Substitutions in a minibinder against an Emticicia Crp/Fnr family transcriptional regulator

Target, the Emticicia regulator: MQQIISTLAAIKPLSPQIQYFLEKKLKNEVFAKKSIIVQPETVNRKIYFIEKGIVRAYFIENGKEHTTWFFKEADIIISVISFFLQKPSNEYIETLEDCVMWSLSYTDLQFLYDNFPEFNYVGRVLTEKYYCLSEIRNYNIRMKSVNERYVFLQQQIPDILHRVPVKHIASHLEIEPETLSRLRAKK

Starting binder, 68 residues: MTLEEIEAEIKREAYEALAEAREKGLSEEEFEDLQFKIFAKQMNANGGSPEVFKIVVKYFEITSALYQ

The predicted pose of the binder on its target:
Amino acid sequence: MQQIISTLAAIKPLSPQIQYFLEKKLKNEVFAKKSIIVQPETVNRKIYFIEKGIVRAYFIENGKEHTTWFFKEADIIISVISFFLQKPSNEYIETLEDCVMWSLSYTDLQFLYDNFPEFNYVGRVLTEKYYCLSEIRNYNIRMKSVNERYVFLQQQIPDILHRVPVKHIASHLEIEPETLSRLRAKK
Amino acid sequence: MTLEEIEAEIKREAYEALAEAREKGLSEEEFEDLQFKIFAKQMNANGGSPEVFKIVVKYFEITSALYQ
């Protein structure tokens, strides 16, 4: 719990009342490797902070997996459209190793925003951060080579090669695993 | 309002919430949600006063112990 409190406080110092609320409402959740946290047809009702572990977000189209991104320690994860709109998810969120997380319900997050307006600054900063990252990923898909996208991924998650199976990295880059092996060999 | 008057109001509200929780058979989590409505009201009404914060927490801890 102290890790998430410290991460939030670095954006803006938390009032005693906000910190007290978070300490009471945050839930520790432990997931085994390959756990499905969110799946299609279900509503994502919680926002998660990763204390330990890596997850991926992916969807299935025509029987094929398409890995959208990876999230690691100190990241906030949700199925974005599902969580903010409270509608069924179009995607999976899956653990790639044993994970330790802290969760807050959608309802409790709205209570924070509605009743302690200064917390909206924290929410805005985090939302802007992840919105910009999403736009960078979208730009990279259209404008960057596979090699440039691979370099970007390693910059964001320096230890990814040791933590994430090659097949999921290849899925993210939209290439075959053999092509990824050749790309890695040229380094 | 004086601090003594504020404390009396918080005490009254905390025990009223306890009585409601018992009457409705609320879970501990549901009782906590009820308490946080009072918490938000009192903190906003009193400008986030550290003294008021301590009073609210005091009576919530007392009434939580009585509900368990």

The target site is mostly helical, with aromatic Y20, F21, F111 and F116 alongside P16, Q17, N115 and charged K24, K25 and D108. The binder meets it with helices 2 and 3.

All structures, and all gains, losses and neutral effects described here, are computational estimates rather than measurements. Each mutant is compared with the reference, the best binder design up to that point.

1. What does F to T at position 53 do?

Prediction: The mutant is expected to be a much weaker binder. In helix 3, F53 rests against target P16, Q17 and Y20. With threonine no reliable binding pose emerges, probably because a small polar residue cannot cover this patch.

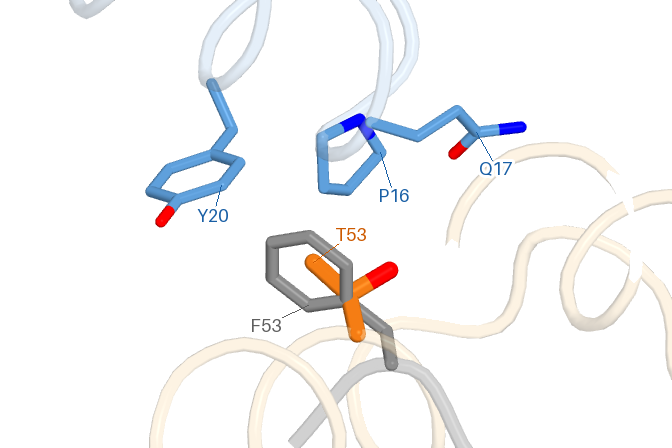
F to T at position 53 beside target P16, Q17 and Y20, with the old side chain gray, the new orange and target residues blue. Throughout, dashed lines are the polar contacts of just the one model drawn; the text goes by what most predictions agree on, which may be fewer bonds.

2. What about A to Y at position 40 with F to L at position 53?

Prediction: The pair is predicted to be strongly deleterious. In helix 2, A40 touches target F111 and N115. The mutant cannot be placed with confidence; crowding by tyrosine, loss of the F53 ring, or both could be responsible.

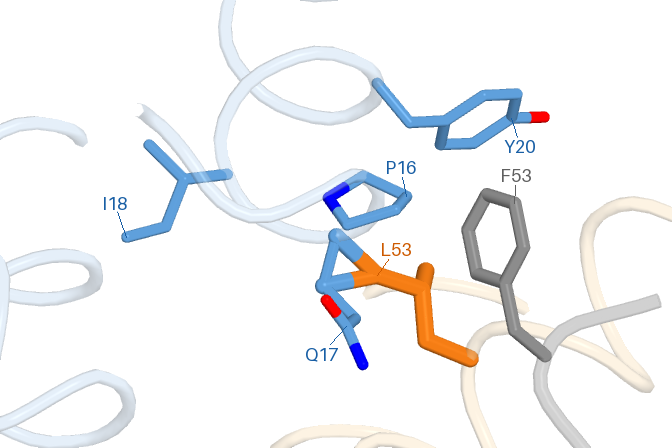
F to L at position 53, with target P16, Q17, I18 and Y20.

3. How does G in place of F at position 36 fare?

Prediction: It is predicted to be very harmful. F36, in helix 2, contacts target Y20, F21, K24, K25 and F111. Glycine yields no dependable pose, plausibly because it removes this packing and loosens the helix.

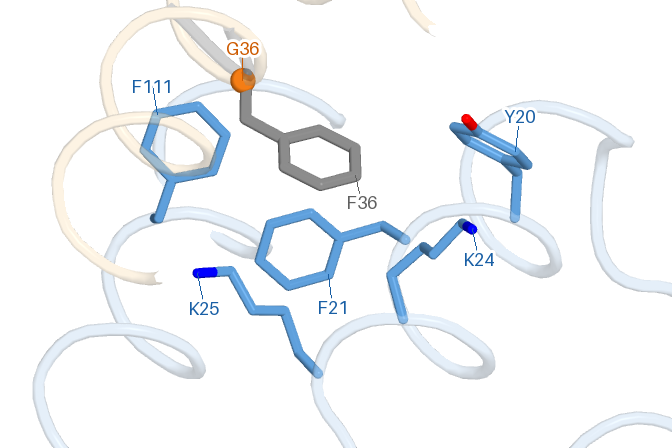
F to G at position 36, overlaid on the reference pose, with target Y20, F21, K24, K25 and F111.

4. What follows from A to V at position 40?

Prediction: A weaker binder is expected. Valine keeps target F111 but loses N115, and the pose shifts. Binder E32 and D33 lose their salt bridges to target K25, with E32 turning to target K24.

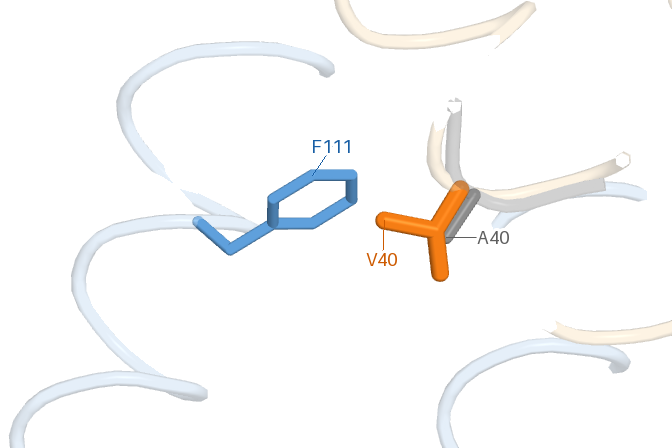
A to V at position 40 near target F111, with the old binder overlaid on the new pose.

5. How do F to Y at position 39 and F to T at position 53 combine?

Prediction: They are predicted to be highly deleterious. F39, in helix 2, lies against target Q17, Y20 and F116, whereas the mutant has no trustworthy pose. T53 did this alone, so the tyrosine's effect is unknown.

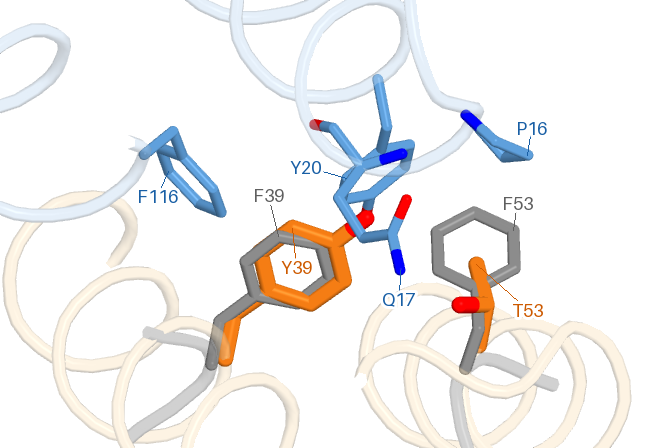
F to Y at position 39 and F to T at position 53, with target P16, Q17, Y20 and F116.

6. What about F to L at position 39 with M to V at position 43?

Prediction: The pair is predicted to be neutral. Both positions still touch target Q17, although L39 loses target Y20 and F116. Binder A40 trades target F111 for F116. A ring at position 39 appears dispensable.

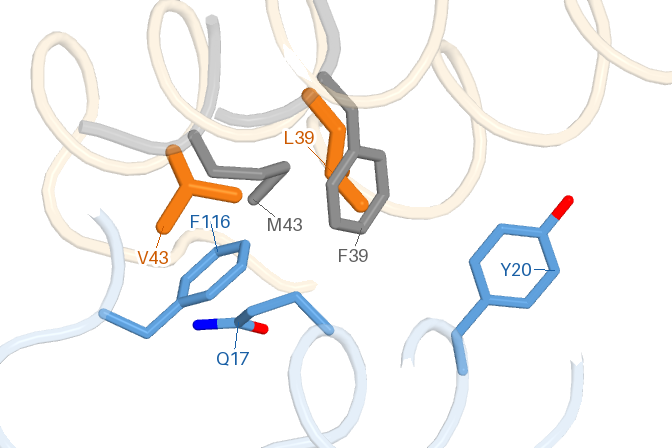
F to L at position 39 and M to V at position 43, with target Q17, Y20 and F116.

7. What does A to R at position 40 do?

Prediction: It is predicted to be harmless, and the reference stays. Arginine keeps target F111, loses N115 and shifts the pose with the same contact changes as valine. Neither contacts nor size explains their different outcomes.

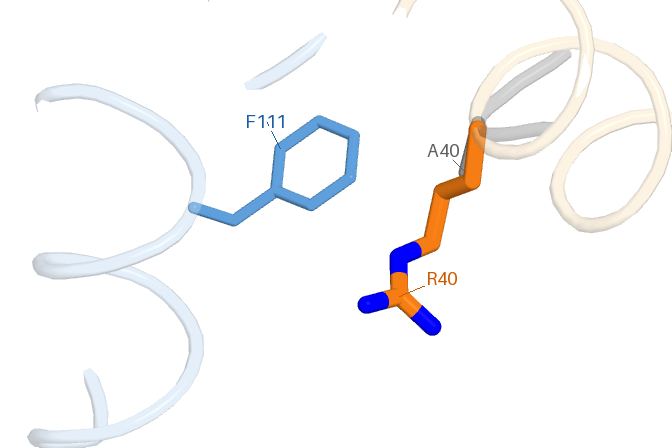
A to R at position 40 near target F111, with the old binder overlaid on the new pose.

8. How does D to E at position 33 fare?

Prediction: A far weaker binder is expected. D33, in helix 2, forms a salt bridge with target K25 but sits near target D108. Glutamate gives no reliable pose; its longer reach might worsen repulsion between the acids.

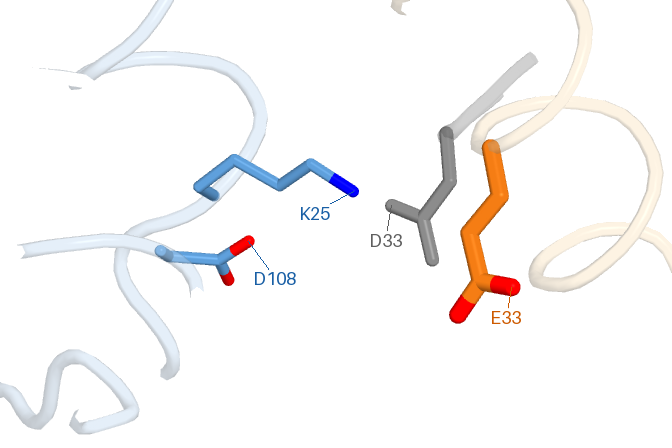
D to E at position 33, with target K25 and D108.

9. What follows from F to M at position 39?

Prediction: It is predicted to be beneficial, and this mutant becomes the reference. Methionine keeps target Q17 and Y20 and releases F116, which binder A40 now touches instead of F111. A flexible chain may fit more easily here.

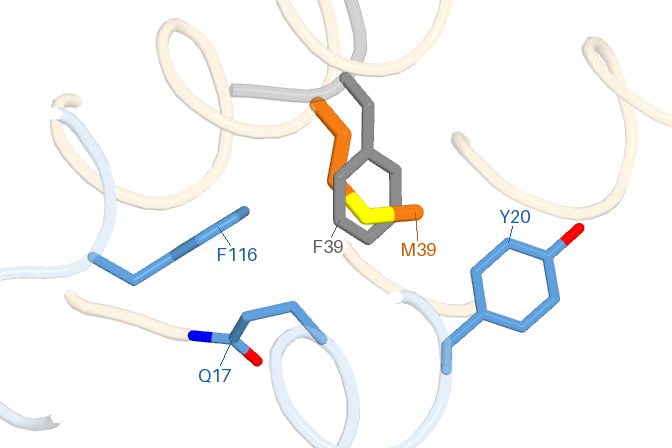
F to M at position 39, with target Q17, Y20 and F116.

10. How do A to F at position 14 and D to N at position 33 combine?

Prediction: The mutant is expected to be a stronger binder, and both substitutions carry forward. Position 14, in helix 1, has no lasting target contact either way. N33 hydrogen-bonds to target K25 without placing a negative charge near D108. Binder F60 gains packing against target Y20, while binder E61 gains a hydrogen bond to Y20 and a salt bridge to target K24. Reduced repulsion is plausible, but neither substitution is tested alone.

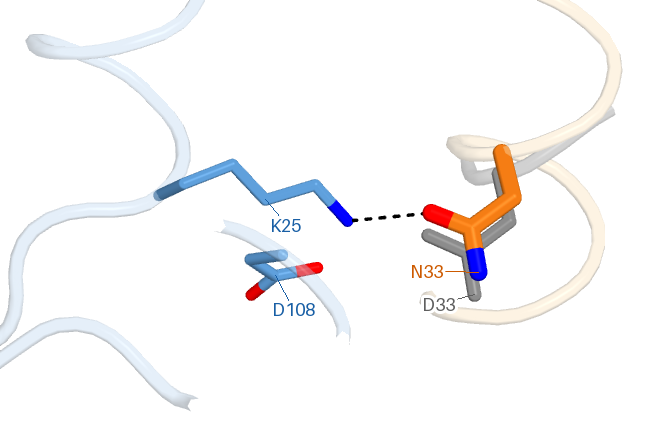
D to N at position 33, with target K25 and D108.

11. What does F to Y at position 36 do?

Prediction: It is predicted to be harmful. The ring keeps its aromatic partners and adds target F116, but loses target K24 and K25. Binder N33 and E61 also lose their bonds to these lysines, suggesting that the hydroxyl disturbs the fit.

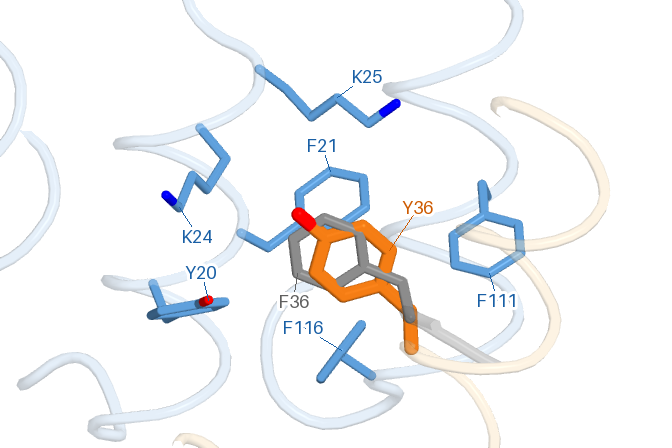
F to Y at position 36, with target Y20, F21, K24, K25, F111 and F116.

12. What about K to N at the binder's position 24?

Prediction: It is predicted to be neutral and is not kept. Neither residue at this helix 1 position consistently touches the target.

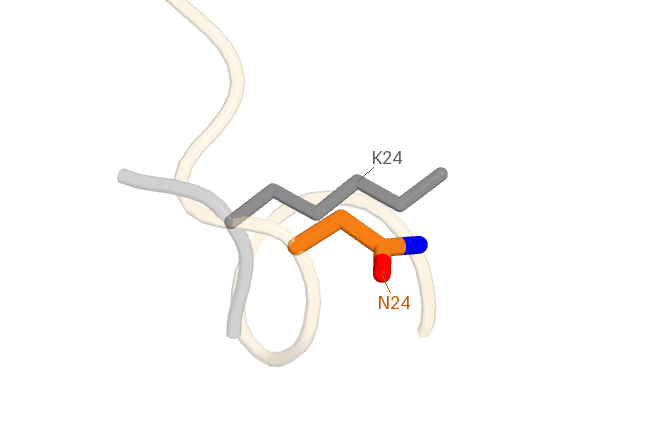
K to N at binder position 24, with no target residue near enough to draw.

13. How do E to R at position 29 and F to V at position 60 fare?

Prediction: A weaker binder is expected. In helix 2, E29 sits near the like-charged target D108, whereas R29 forms a salt bridge with it and hydrogen-bonds to target T107. In helix 3, V60 still touches target Y20, but binder E61 loses its bonds to target Y20 and K24. The helix 3 losses may outweigh the new bonds.

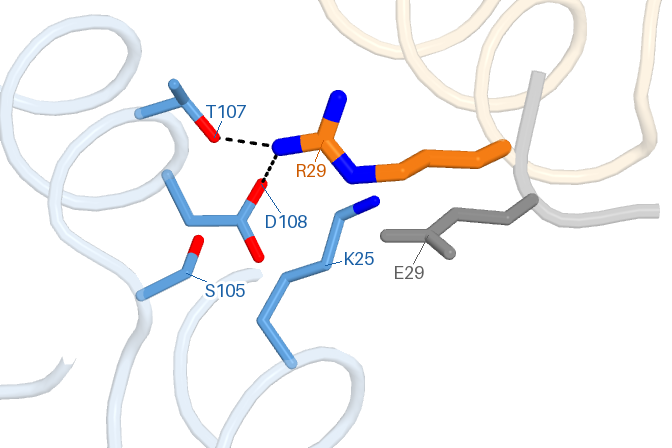
E to R at position 29, with target K25, S105, T107 and D108.

14. What follows from I to K at position 62?

Prediction: It is predicted to be harmless, leaving the reference unchanged. This helix 3 position makes no persistent target contact with either side chain.

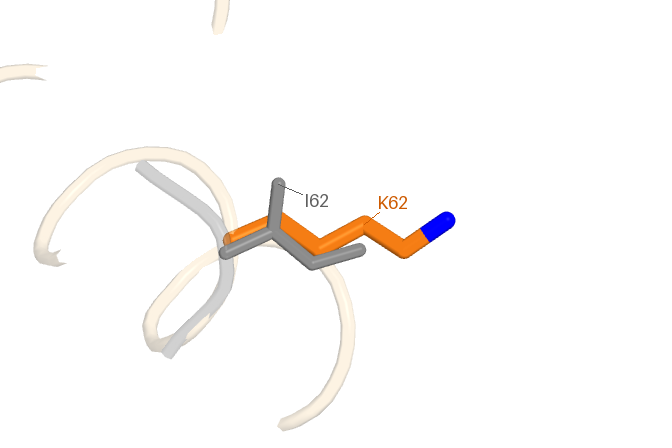
I to K at position 62, with no target residue near enough to draw.

15. What does N to R at position 44 do?

Prediction: It is predicted to be helpful and joins the reference. N44, in helix 2, by now only grazes target N115, and arginine brushes target N115 and P117. Such light contacts do not explain the gain.

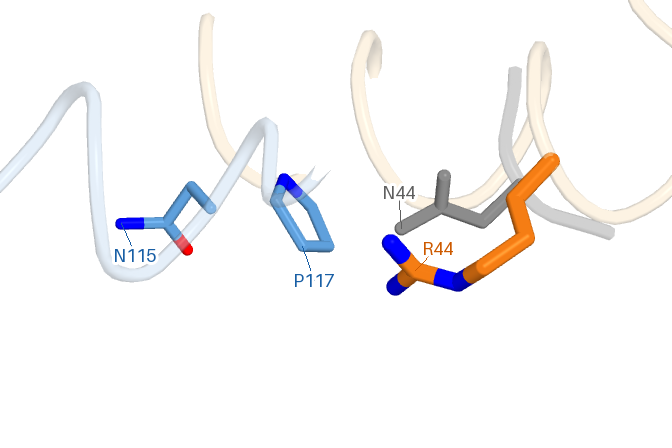
N to R at position 44, with target N115 and P117.

16. What about N to W at position 33 with E to L at position 61?

Prediction: The pair is predicted to be strongly deleterious. W33 keeps target F111 and adds T107 but loses the hydrogen bond to K25, and L61 cannot hydrogen-bond to target Y20. Either loss could matter, despite new contacts from binder E32 and F60 to target K24.

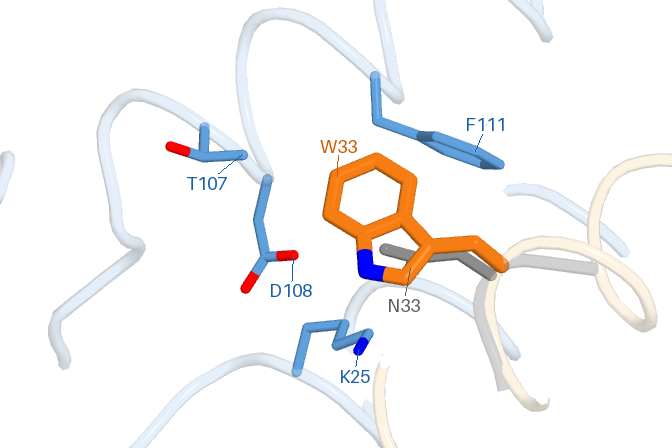
N to W at position 33, with target K25, T107, D108 and F111.

17. How does E to Y at position 32 fare?

Prediction: A much weaker binder is expected. E32, in helix 2, forms a salt bridge with target K25, which tyrosine hardly touches. Binder E61 also loses its hydrogen bond to target Y20. The charge pair probably helps hold the binder in place.

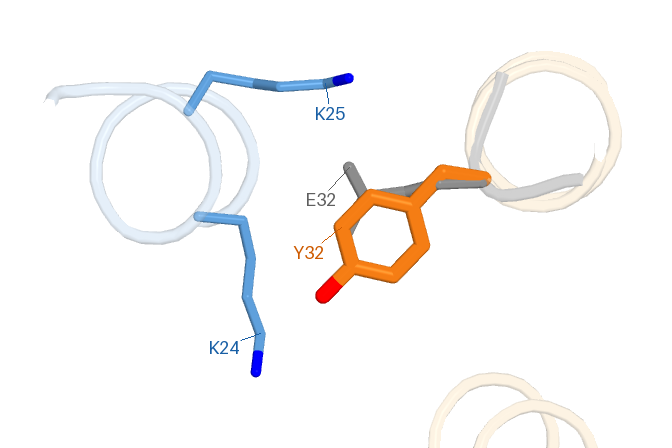
E to Y at position 32, with target K24 and K25.

18. How do E to I at position 29 and F to Y at position 36 combine?

Prediction: They are predicted to be very harmful. I29 removes a negative charge near target D108 but makes no stable contact. Y36 again loses target K24 and K25, and binder N33 loses its hydrogen bond. Tyrosine, harmful alone earlier, probably contributes.

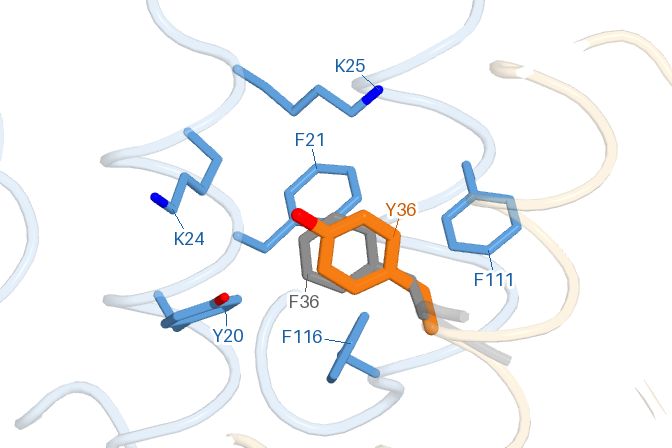
F to Y at position 36, with target Y20, F21, K24, K25, F111 and F116.

The best design is mutant 15, carrying the new residues F14, N33, M39 and R44. It has a confidently modelled interface and is expected to be a much stronger binder than the start.

Final binder: MTLEEIEAEIKREFYEALAEAREKGLSEEEFENLQFKIMAKQMRANGGSPEVFKIVVKYFEITSALYQ

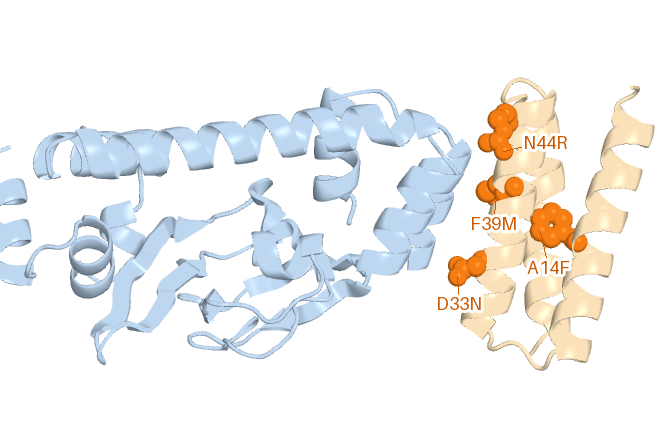
The final complex, with the target pale blue, the binder pale orange and substituted side chains as orange spheres.

The predictions favor a hydrophobic core on the binder: F36 against target Y20, F21 and F111, and F53 over target P16, Q17 and Y20. Binder M39, V57 and F60 add packing around target Y20, with methionine preferred to phenylalanine at position 39. Position 40 accepts alanine or arginine better than valine.

Around this core, they favor acidic E32 for target K25, and arginine at position 44. Neutral N33 and hydrogen-bonding E61 also appear suitable, though the evidence comes from paired substitutions. They disfavor glycine or tyrosine at binder position 36, threonine at 53, glutamate at 33, and trading the polar contacts with target K25 and Y20 for bulky aromatic or aliphatic side chains.